The target was the ubiquitin-like domain of mouse splicing factor 3A subunit 1.

Target sequence: IKVQVPNMQDKTEWKLNGQGLVFTLPLTDQVSVIKVKIHEATGMPAGKQKLQYEGIFIKDSNSLAYYNMASGAVIHLALKERGG

Starting antibody Fv, numbered sequentially along each chain: VH: DVQLQESGPSLVKPSQTLSLTCSVTGDLGRHDIISWIRKFPGNRLEYMGYVAGSGVTNYNPSLKSRISITRDTSKNQYYLDLNSVTTEDTATYYCANLLRNYWGQGTLVTVSA VL: DIVLTQSPATLSVTPGNSVSLSCRASQSVLLPLHWYQQKSHESPRLLIKYASTRISGIPSRFSGSGSGTDFTLSINSVETEDFGMYFCQQDYEELITFGGGTKLEIK

The predicted pose of the binder on its target:
Amino acid sequence: IKVQVPNMQDKTEWKLNGQGLVFTLPLTDQVSVIKVKIHEATGMPAGKQKLQYEGIFIKDSNSLAYYNMASGAVIHLALKERGG
Amino acid sequence: DVQLQESGPSLVKPSQTLSLTCSVTGDLGRHDIISWIRKFPGNRLEYMGYVAGSGVTNYNPSLKSRISITRDTSKNQYYLDLNSVTTEDTATYYCANLLRNYWGQGTLVTVSA
Amino acid sequence: DIVLTQSPATLSVTPGNSVSLSCRASQSVLLPLHWYQQKSHESPRLLIKYASTRISGIPSRFSGSGSGTDFTLSINSVETEDFGMYFCQQDYEELITFGGGTKLEIK
């Protein structure tokens, strides 16, 4: 799968430069594993991550297969904000 | 291939500022962060804060009024200043890059009259 | 703040026996929970990252498990070199916190 990260110049301590992060994960893995991979690659804490797939925010405890993801699936990363 | 080393005084008087330097050898990128962690007598660890290579900082709220973490890009050095110390600030101070698992050896600072 | 509570505070063991050390979080930290060993006069040594991933060079007798709020570090067949302090640490949020530690000592 590919995670499209935002470009956040004002959060330079996190490696969020608008790049695509490519991960190979079993479809039986939970979404939470993606957040771990993002944290390890970028330094962005998992608690700050919000993930969206095909217009839907995806839940940590659901598997990738639950969302019917296949090779080449693209997930969008956003910053979790308190109140809009 | 990255090494961290703390330096500074081992004894500081109460009400003074504790100032420590973390010297880095090897290659840290501009997104890598240096954190300061201290270990109190009795083996309790406390995260104090960090500074990124860019200069962006984040501090433990319990220390926010007294702490400053800075860097000098030309010297590859990172600094901890803790103001208005008391004997309760006696600890071994470490600098670290936690995400990449690099730790300094630690330096004991005693706050005593 | 996310409080990490480690138990027991002290664990006495005869070398060769197996032990389990507990770390409980005050709220879910998902998977960013890490385990460190610290021996006297040394810096913390990372053993397990993200609850269960053993760091390269760490003996296979160390293993981690759990997620969310309840985490366990297991040491199968403790060796004399394993005695020291063990800490859990979370970085699920920007404010990093450490557990109070478990002292592993010879019985």

All structures and effects on binding were predicted by computer, not measured.

## Variant 1

Should heavy-chain Ser54Tyr be adopted, the target was predicted to be held more weakly than by the starting design, which remained the incumbent. In CDR-H2, Ser54 had hydrogen-bonded to target Thr12. The variant could not be placed reliably, but a bulky ring probably could not reproduce that short-range bond.

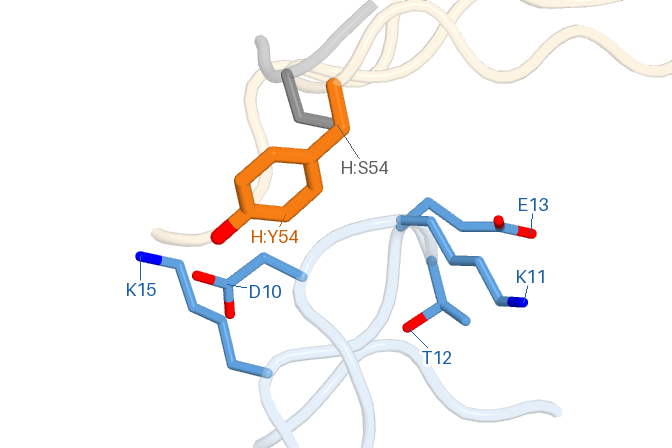
Heavy-chain Ser54Tyr near target Thr12 and Glu13, with the old side chain gray, the new one orange and target residues blue. The close-ups each come from a single predicted structure, whose polar contacts are dashed; the text goes by what most predictions agree on, which may be fewer bonds.

## Variant 2

Where light-chain Tyr92Asp was made, predicted affinity fell steeply. Tyr92, in CDR-L3, had rested against target Ala46 and Gly47, forming a backbone-to-backbone hydrogen bond with the latter. No dependable binding mode emerged. Aspartate has the same backbone groups, so lost ring packing or the added charge was the likelier cause.

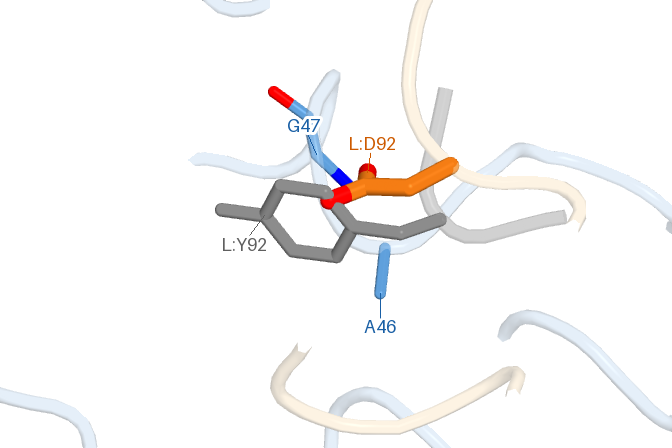
Light-chain Tyr92Asp, overlaid on the earlier pose, beside target Ala46 and Gly47.

## Variant 3

According to the prediction, the heavy-chain Ala52Ser + light-chain Tyr50Thr + light-chain Tyr92Met variant bound far worse than the incumbent. Ala52 had touched target Glu13, while light-chain Tyr50 had covered target Val36, His39 and Glu40 and hydrogen-bonded to His39. Removing this ring together with that of Tyr92 plausibly left the binding mode uncertain, although no single mutation could be blamed.

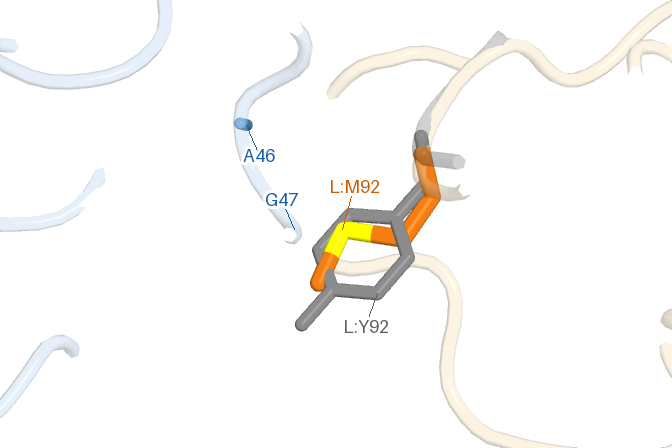
Light-chain Tyr92Met, overlaid on the earlier pose, near target Ala46 and Gly47.

## Variant 4

With heavy-chain Tyr50Asp + light-chain Tyr50Arg + light-chain Asp91His, the expected hold on the target was much weaker. Heavy-chain Tyr50 had hydrogen-bonded to target Glu13, light-chain Tyr50 had lain on the target helix, and Asp91 had only grazed target His39 and Pro45. The new complex was unresolved. Exchanging both rings for charged groups was a likely but untested explanation.

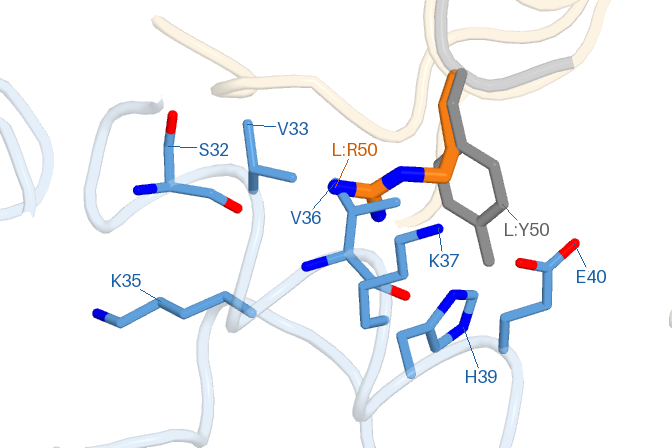
Light-chain Tyr50Arg, overlaid on the earlier pose, near target Val36, His39 and Glu40.

## Variant 5

Where heavy-chain Ile33Gln was made, predicted affinity climbed sharply, and the variant became the incumbent. In CDR-H1, Ile33 had brushed target Glu13, and glutamine only brushed Glu13 and Trp14. Nearby, however, heavy-chain His31 gained packing on Trp14 and a hydrogen bond to its backbone, while heavy-chain Tyr50 lost its bond to Glu13. A polar amide may have let CDR-H1 settle better against this polar loop.

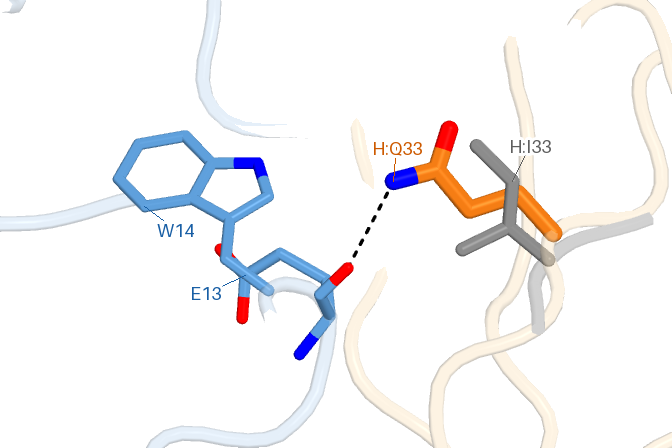
Heavy-chain Ile33Gln beside target Glu13 and Trp14.

## Variant 6

According to the prediction, the heavy-chain Tyr50Asp variant bound worse than the incumbent. A light touch on target Glu13 gave way to a close approach of negative charges, which were presumably repulsive. Heavy-chain Ser54 also lost its hydrogen bond and packing with target Thr12, although heavy-chain Val56 now met that residue.

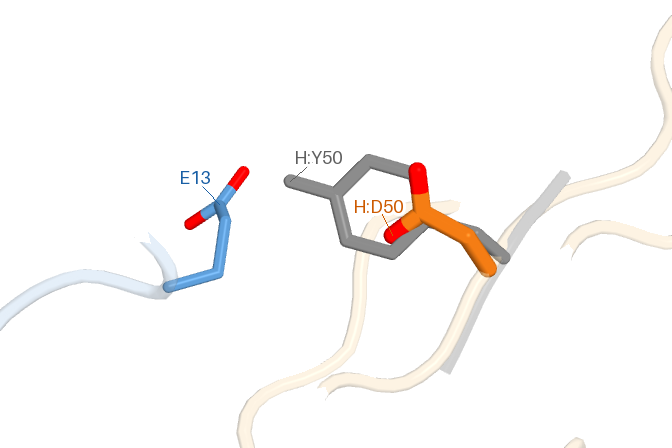
Heavy-chain Tyr50Asp beside target Glu13.

## Variant 7

Should light-chain Leu31Tyr be adopted, a weaker grip was predicted. Both side chains packed against target Val36 from CDR-L1, so the contacts did not explain the decline. Leucine may simply have fitted this small hydrophobic partner better.

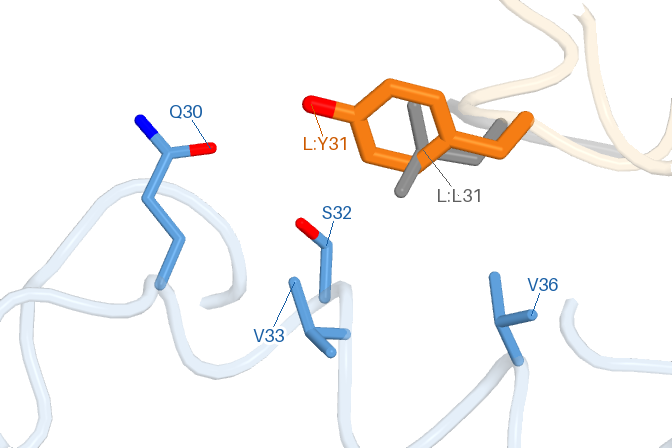
Light-chain Leu31Tyr near target Ser32, Val33 and Val36.

## Variant 8

Where light-chain Pro32Phe was made, computed affinity rose, giving a new incumbent that also retained Gln33. Proline had scarcely reached target Ala46 from CDR-L1. Phenylalanine packed against target Lys35, Val36, His39 and Ala46, apparently filling an underused space with a nonpolar ring.

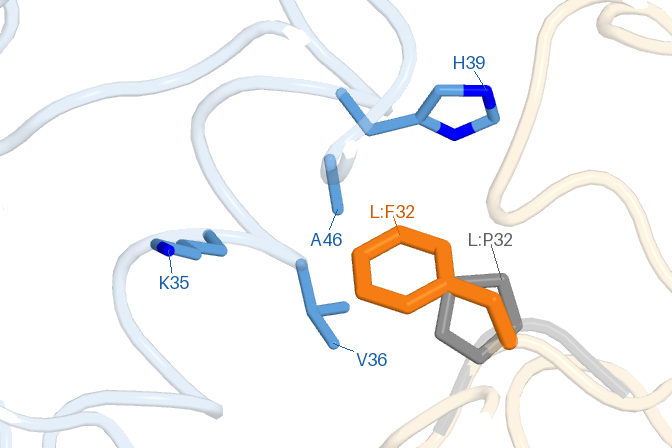
Light-chain Pro32Phe among target Lys35, Val36, His39 and Ala46.

## Variant 9

According to the prediction, the heavy-chain Arg30Glu + heavy-chain Thr57Ala + light-chain Val29Ile variant bound about as well as the incumbent, which was kept. Arg30 had skimmed target Gln9, Asp10 and Thr12, whereas glutamate lay against target Lys15. The other mutated positions made no lasting contact. Heavy-chain His31 exchanged target Trp14 and Lys15 for Thr42 and the Ala41 backbone, so gains and losses may have cancelled.

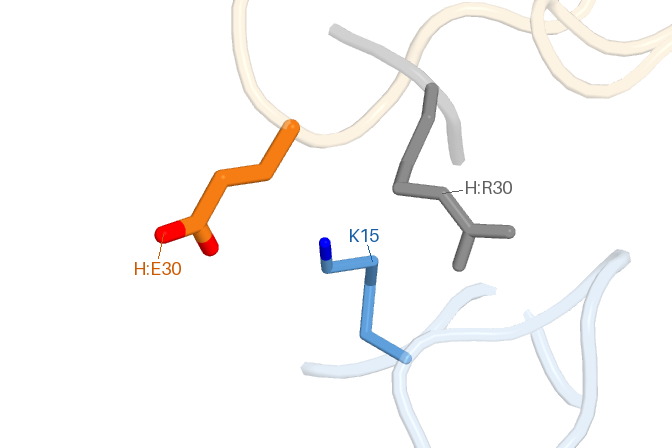
Heavy-chain Arg30Glu near target Lys15, with the old binder overlaid on the new pose.

## Variant 10

Should light-chain Leu30Phe be adopted, the target was expected to be held far more weakly. Both residues contacted target Ser32 and Asp60, but heavy-chain His31 lost target Trp14 and Lys15 and met Thr42 instead. The larger ring may have displaced the binder. Because a similar shift had accompanied no net loss in variant 9, this explanation was incomplete.

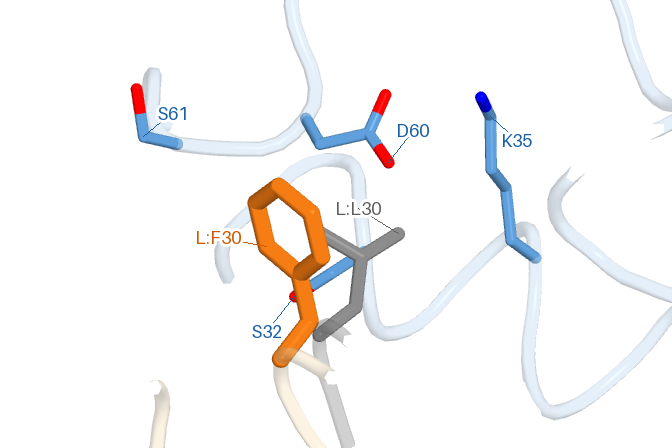
Light-chain Leu30Phe beside target Ser32 and Asp60.

## Variant 11

Where light-chain Tyr50Gln was made, modelled affinity dropped sharply. Glutamine kept the contact with target Val36 but lost the packing on His39 and Glu40 and the hydrogen bond to His39. This CDR-L2 position appeared to need a broad ring with a polar tip, consistent with variants 3 and 4.

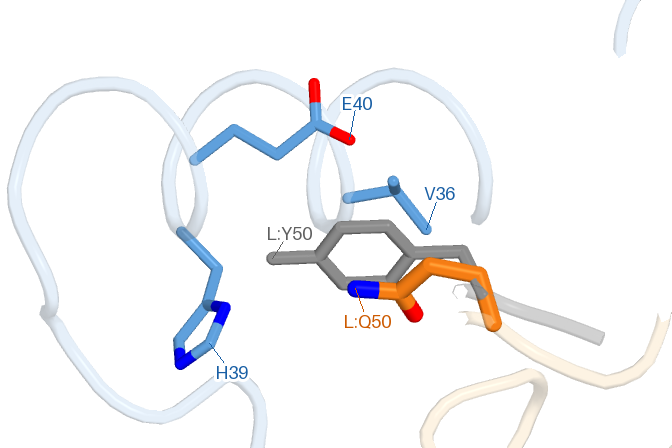
Light-chain Tyr50Gln near target Val36, His39 and Glu40.

## Variant 12

According to the prediction, the light-chain Phe32Trp variant bound far worse than the incumbent. Phenylalanine had nestled among target Lys35, Val36, His39 and Ala46, but tryptophan yielded no trustworthy arrangement. A space that proline underfilled was probably too small for an indole.

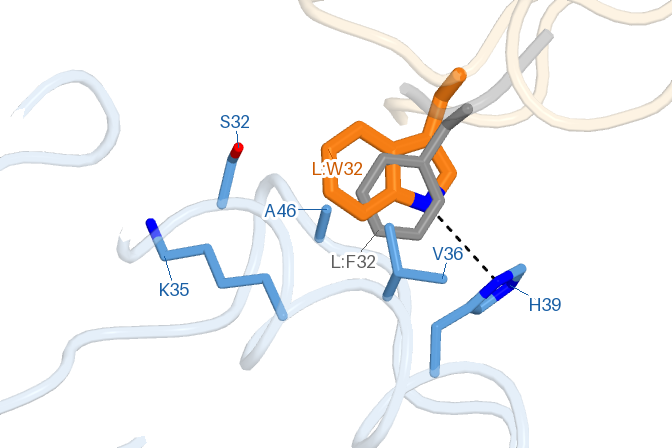
Light-chain Phe32Trp near target Lys35, Val36, His39 and Ala46.

## Variant 13

Should heavy-chain Arg30Ile + heavy-chain Asn58Tyr + light-chain Glu93Tyr be adopted, the target was predicted to be held more tightly. All three mutations passed into the new incumbent. Ile30 only grazed target Thr12, and position 58 still had no persistent contact. Tyr93 packed on target Gly47, whereas glutamate had merely brushed Pro45, and heavy-chain Leu99 gained packing on target His39. Added packing may have helped, but no mutation could be credited individually.

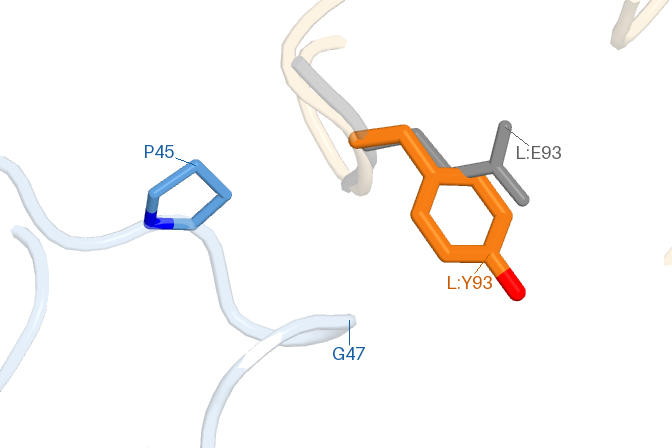
Light-chain Glu93Tyr beside target Pro45 and Gly47.

## Variant 14

Where heavy-chain His31Ser + Gln33Arg + Leu99Met were made, predicted affinity slipped. Arginine preserved the hydrogen bond that Gln33 by then made to the target Glu13 backbone, and methionine still contacted target His39. Serine kept the bond to the target Thr12 backbone and contact with Lys15, but lost the Trp14 backbone bond and packing on Thr12 and Trp14. Removal of the histidine ring was thus the likeliest cause, though it was not isolated.

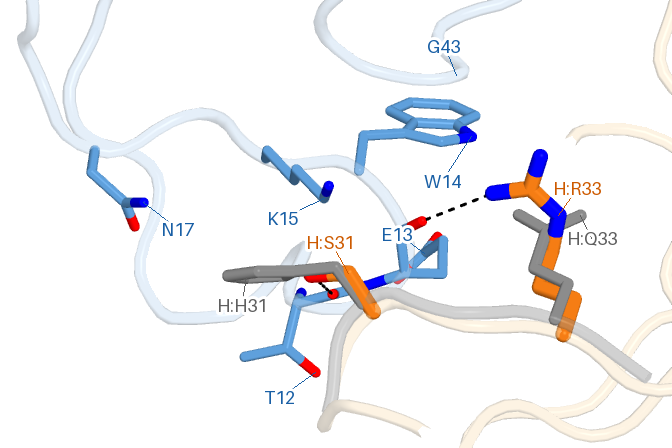
Heavy-chain His31Ser and Gln33Arg along target Thr12, Glu13, Trp14 and Lys15.

## Variant 15

According to the prediction, the heavy-chain Tyr50Leu variant bound worse than the incumbent. Leucine packed on target Glu13 as tyrosine had, but heavy-chain His31 lost its backbone bonds to target Thr12 and Trp14 and moved toward Glu40, Ala41 and Thr42. The ring may have helped to position the heavy chain.

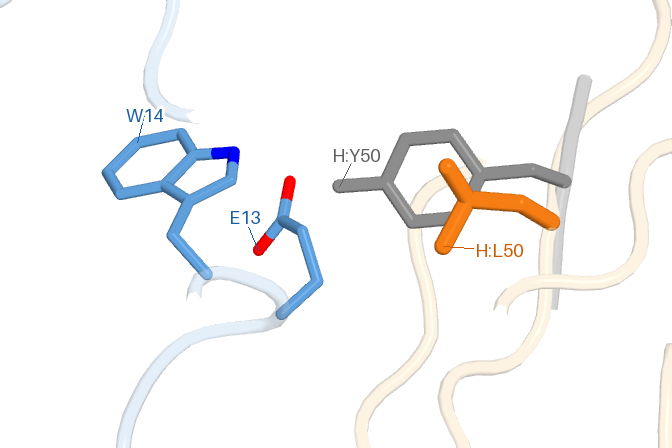
Heavy-chain Tyr50Leu near target Glu13 and Trp14.

## Variant 16

With light-chain Tyr93Asp, the target was expected to be held about equally tightly, and the incumbent stayed. Packing on target Gly47 faded to glancing contact with Pro45 and Gly47. The ring therefore seemed dispensable and was unlikely to explain the gain in variant 13 alone.

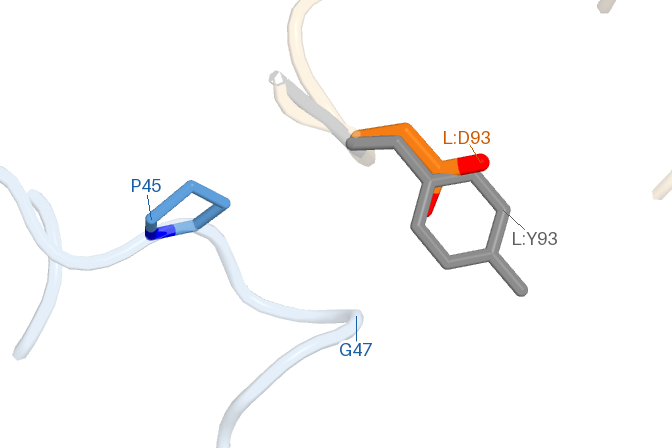
Light-chain Tyr93Asp beside target Pro45 and Gly47.

## Variant 17

Where heavy-chain Tyr50Phe was made, predicted affinity was essentially preserved, and the incumbent was retained. Both rings packed on target Glu13. Given the declines with aspartate and leucine, the aromatic ring appeared to matter more than the hydroxyl.

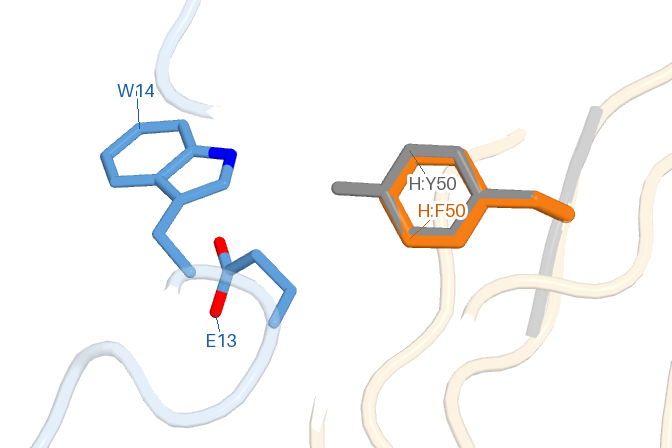
Heavy-chain Tyr50Phe near target Glu13 and Trp14.

## The final design

The best design was variant 13, carrying heavy-chain Arg30Ile + Ile33Gln + Asn58Tyr and light-chain Pro32Phe + Glu93Tyr. Its interface was confidently modelled, and it was predicted to bind far better than the starting design.

Final sequence: VH: DVQLQESGPSLVKPSQTLSLTCSVTGDLGIHDQISWIRKFPGNRLEYMGYVAGSGVTYYNPSLKSRISITRDTSKNQYYLDLNSVTTEDTATYYCANLLRNYWGQGTLVTVSA VL: DIVLTQSPATLSVTPGNSVSLSCRASQSVLLFLHWYQQKSHESPRLLIKYASTRISGIPSRFSGSGSGTDFTLSINSVETEDFGMYFCQQDYYELITFGGGTKLEIK

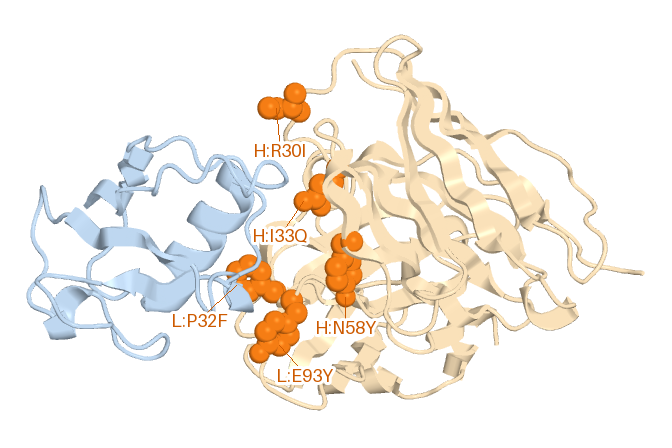
The final complex, with the target pale blue, the binder pale orange and side chains that differ from the start as orange spheres.

## What the target wanted

Against the target helix bearing Lys35, Val36, His39 and Glu40, the predictions favored closely fitted light-chain side chains: phenylalanine at 32, tyrosine at 50 and leucine at 31, with Leu30 beside target Ser32 and Asp60. Light-chain Tyr92 was favored over target Ala46 and Gly47, while position 93 tolerated aspartate. Light-chain Lys49 formed a salt bridge with target Glu40 but was never varied.

Along the target loop from Thr12 to Lys15, the predictions favored heavy-chain glutamine at 33, an aromatic ring at 50, the small hydrogen-bonding Ser54 and, less certainly, His31 bonded to the target backbone.

They disfavored larger rings at light-chain 30, 31 and heavy-chain 54, tryptophan at light-chain 32, loss of the ring at light-chain 50 or 92, and an acidic heavy-chain residue 50 next to target Glu13.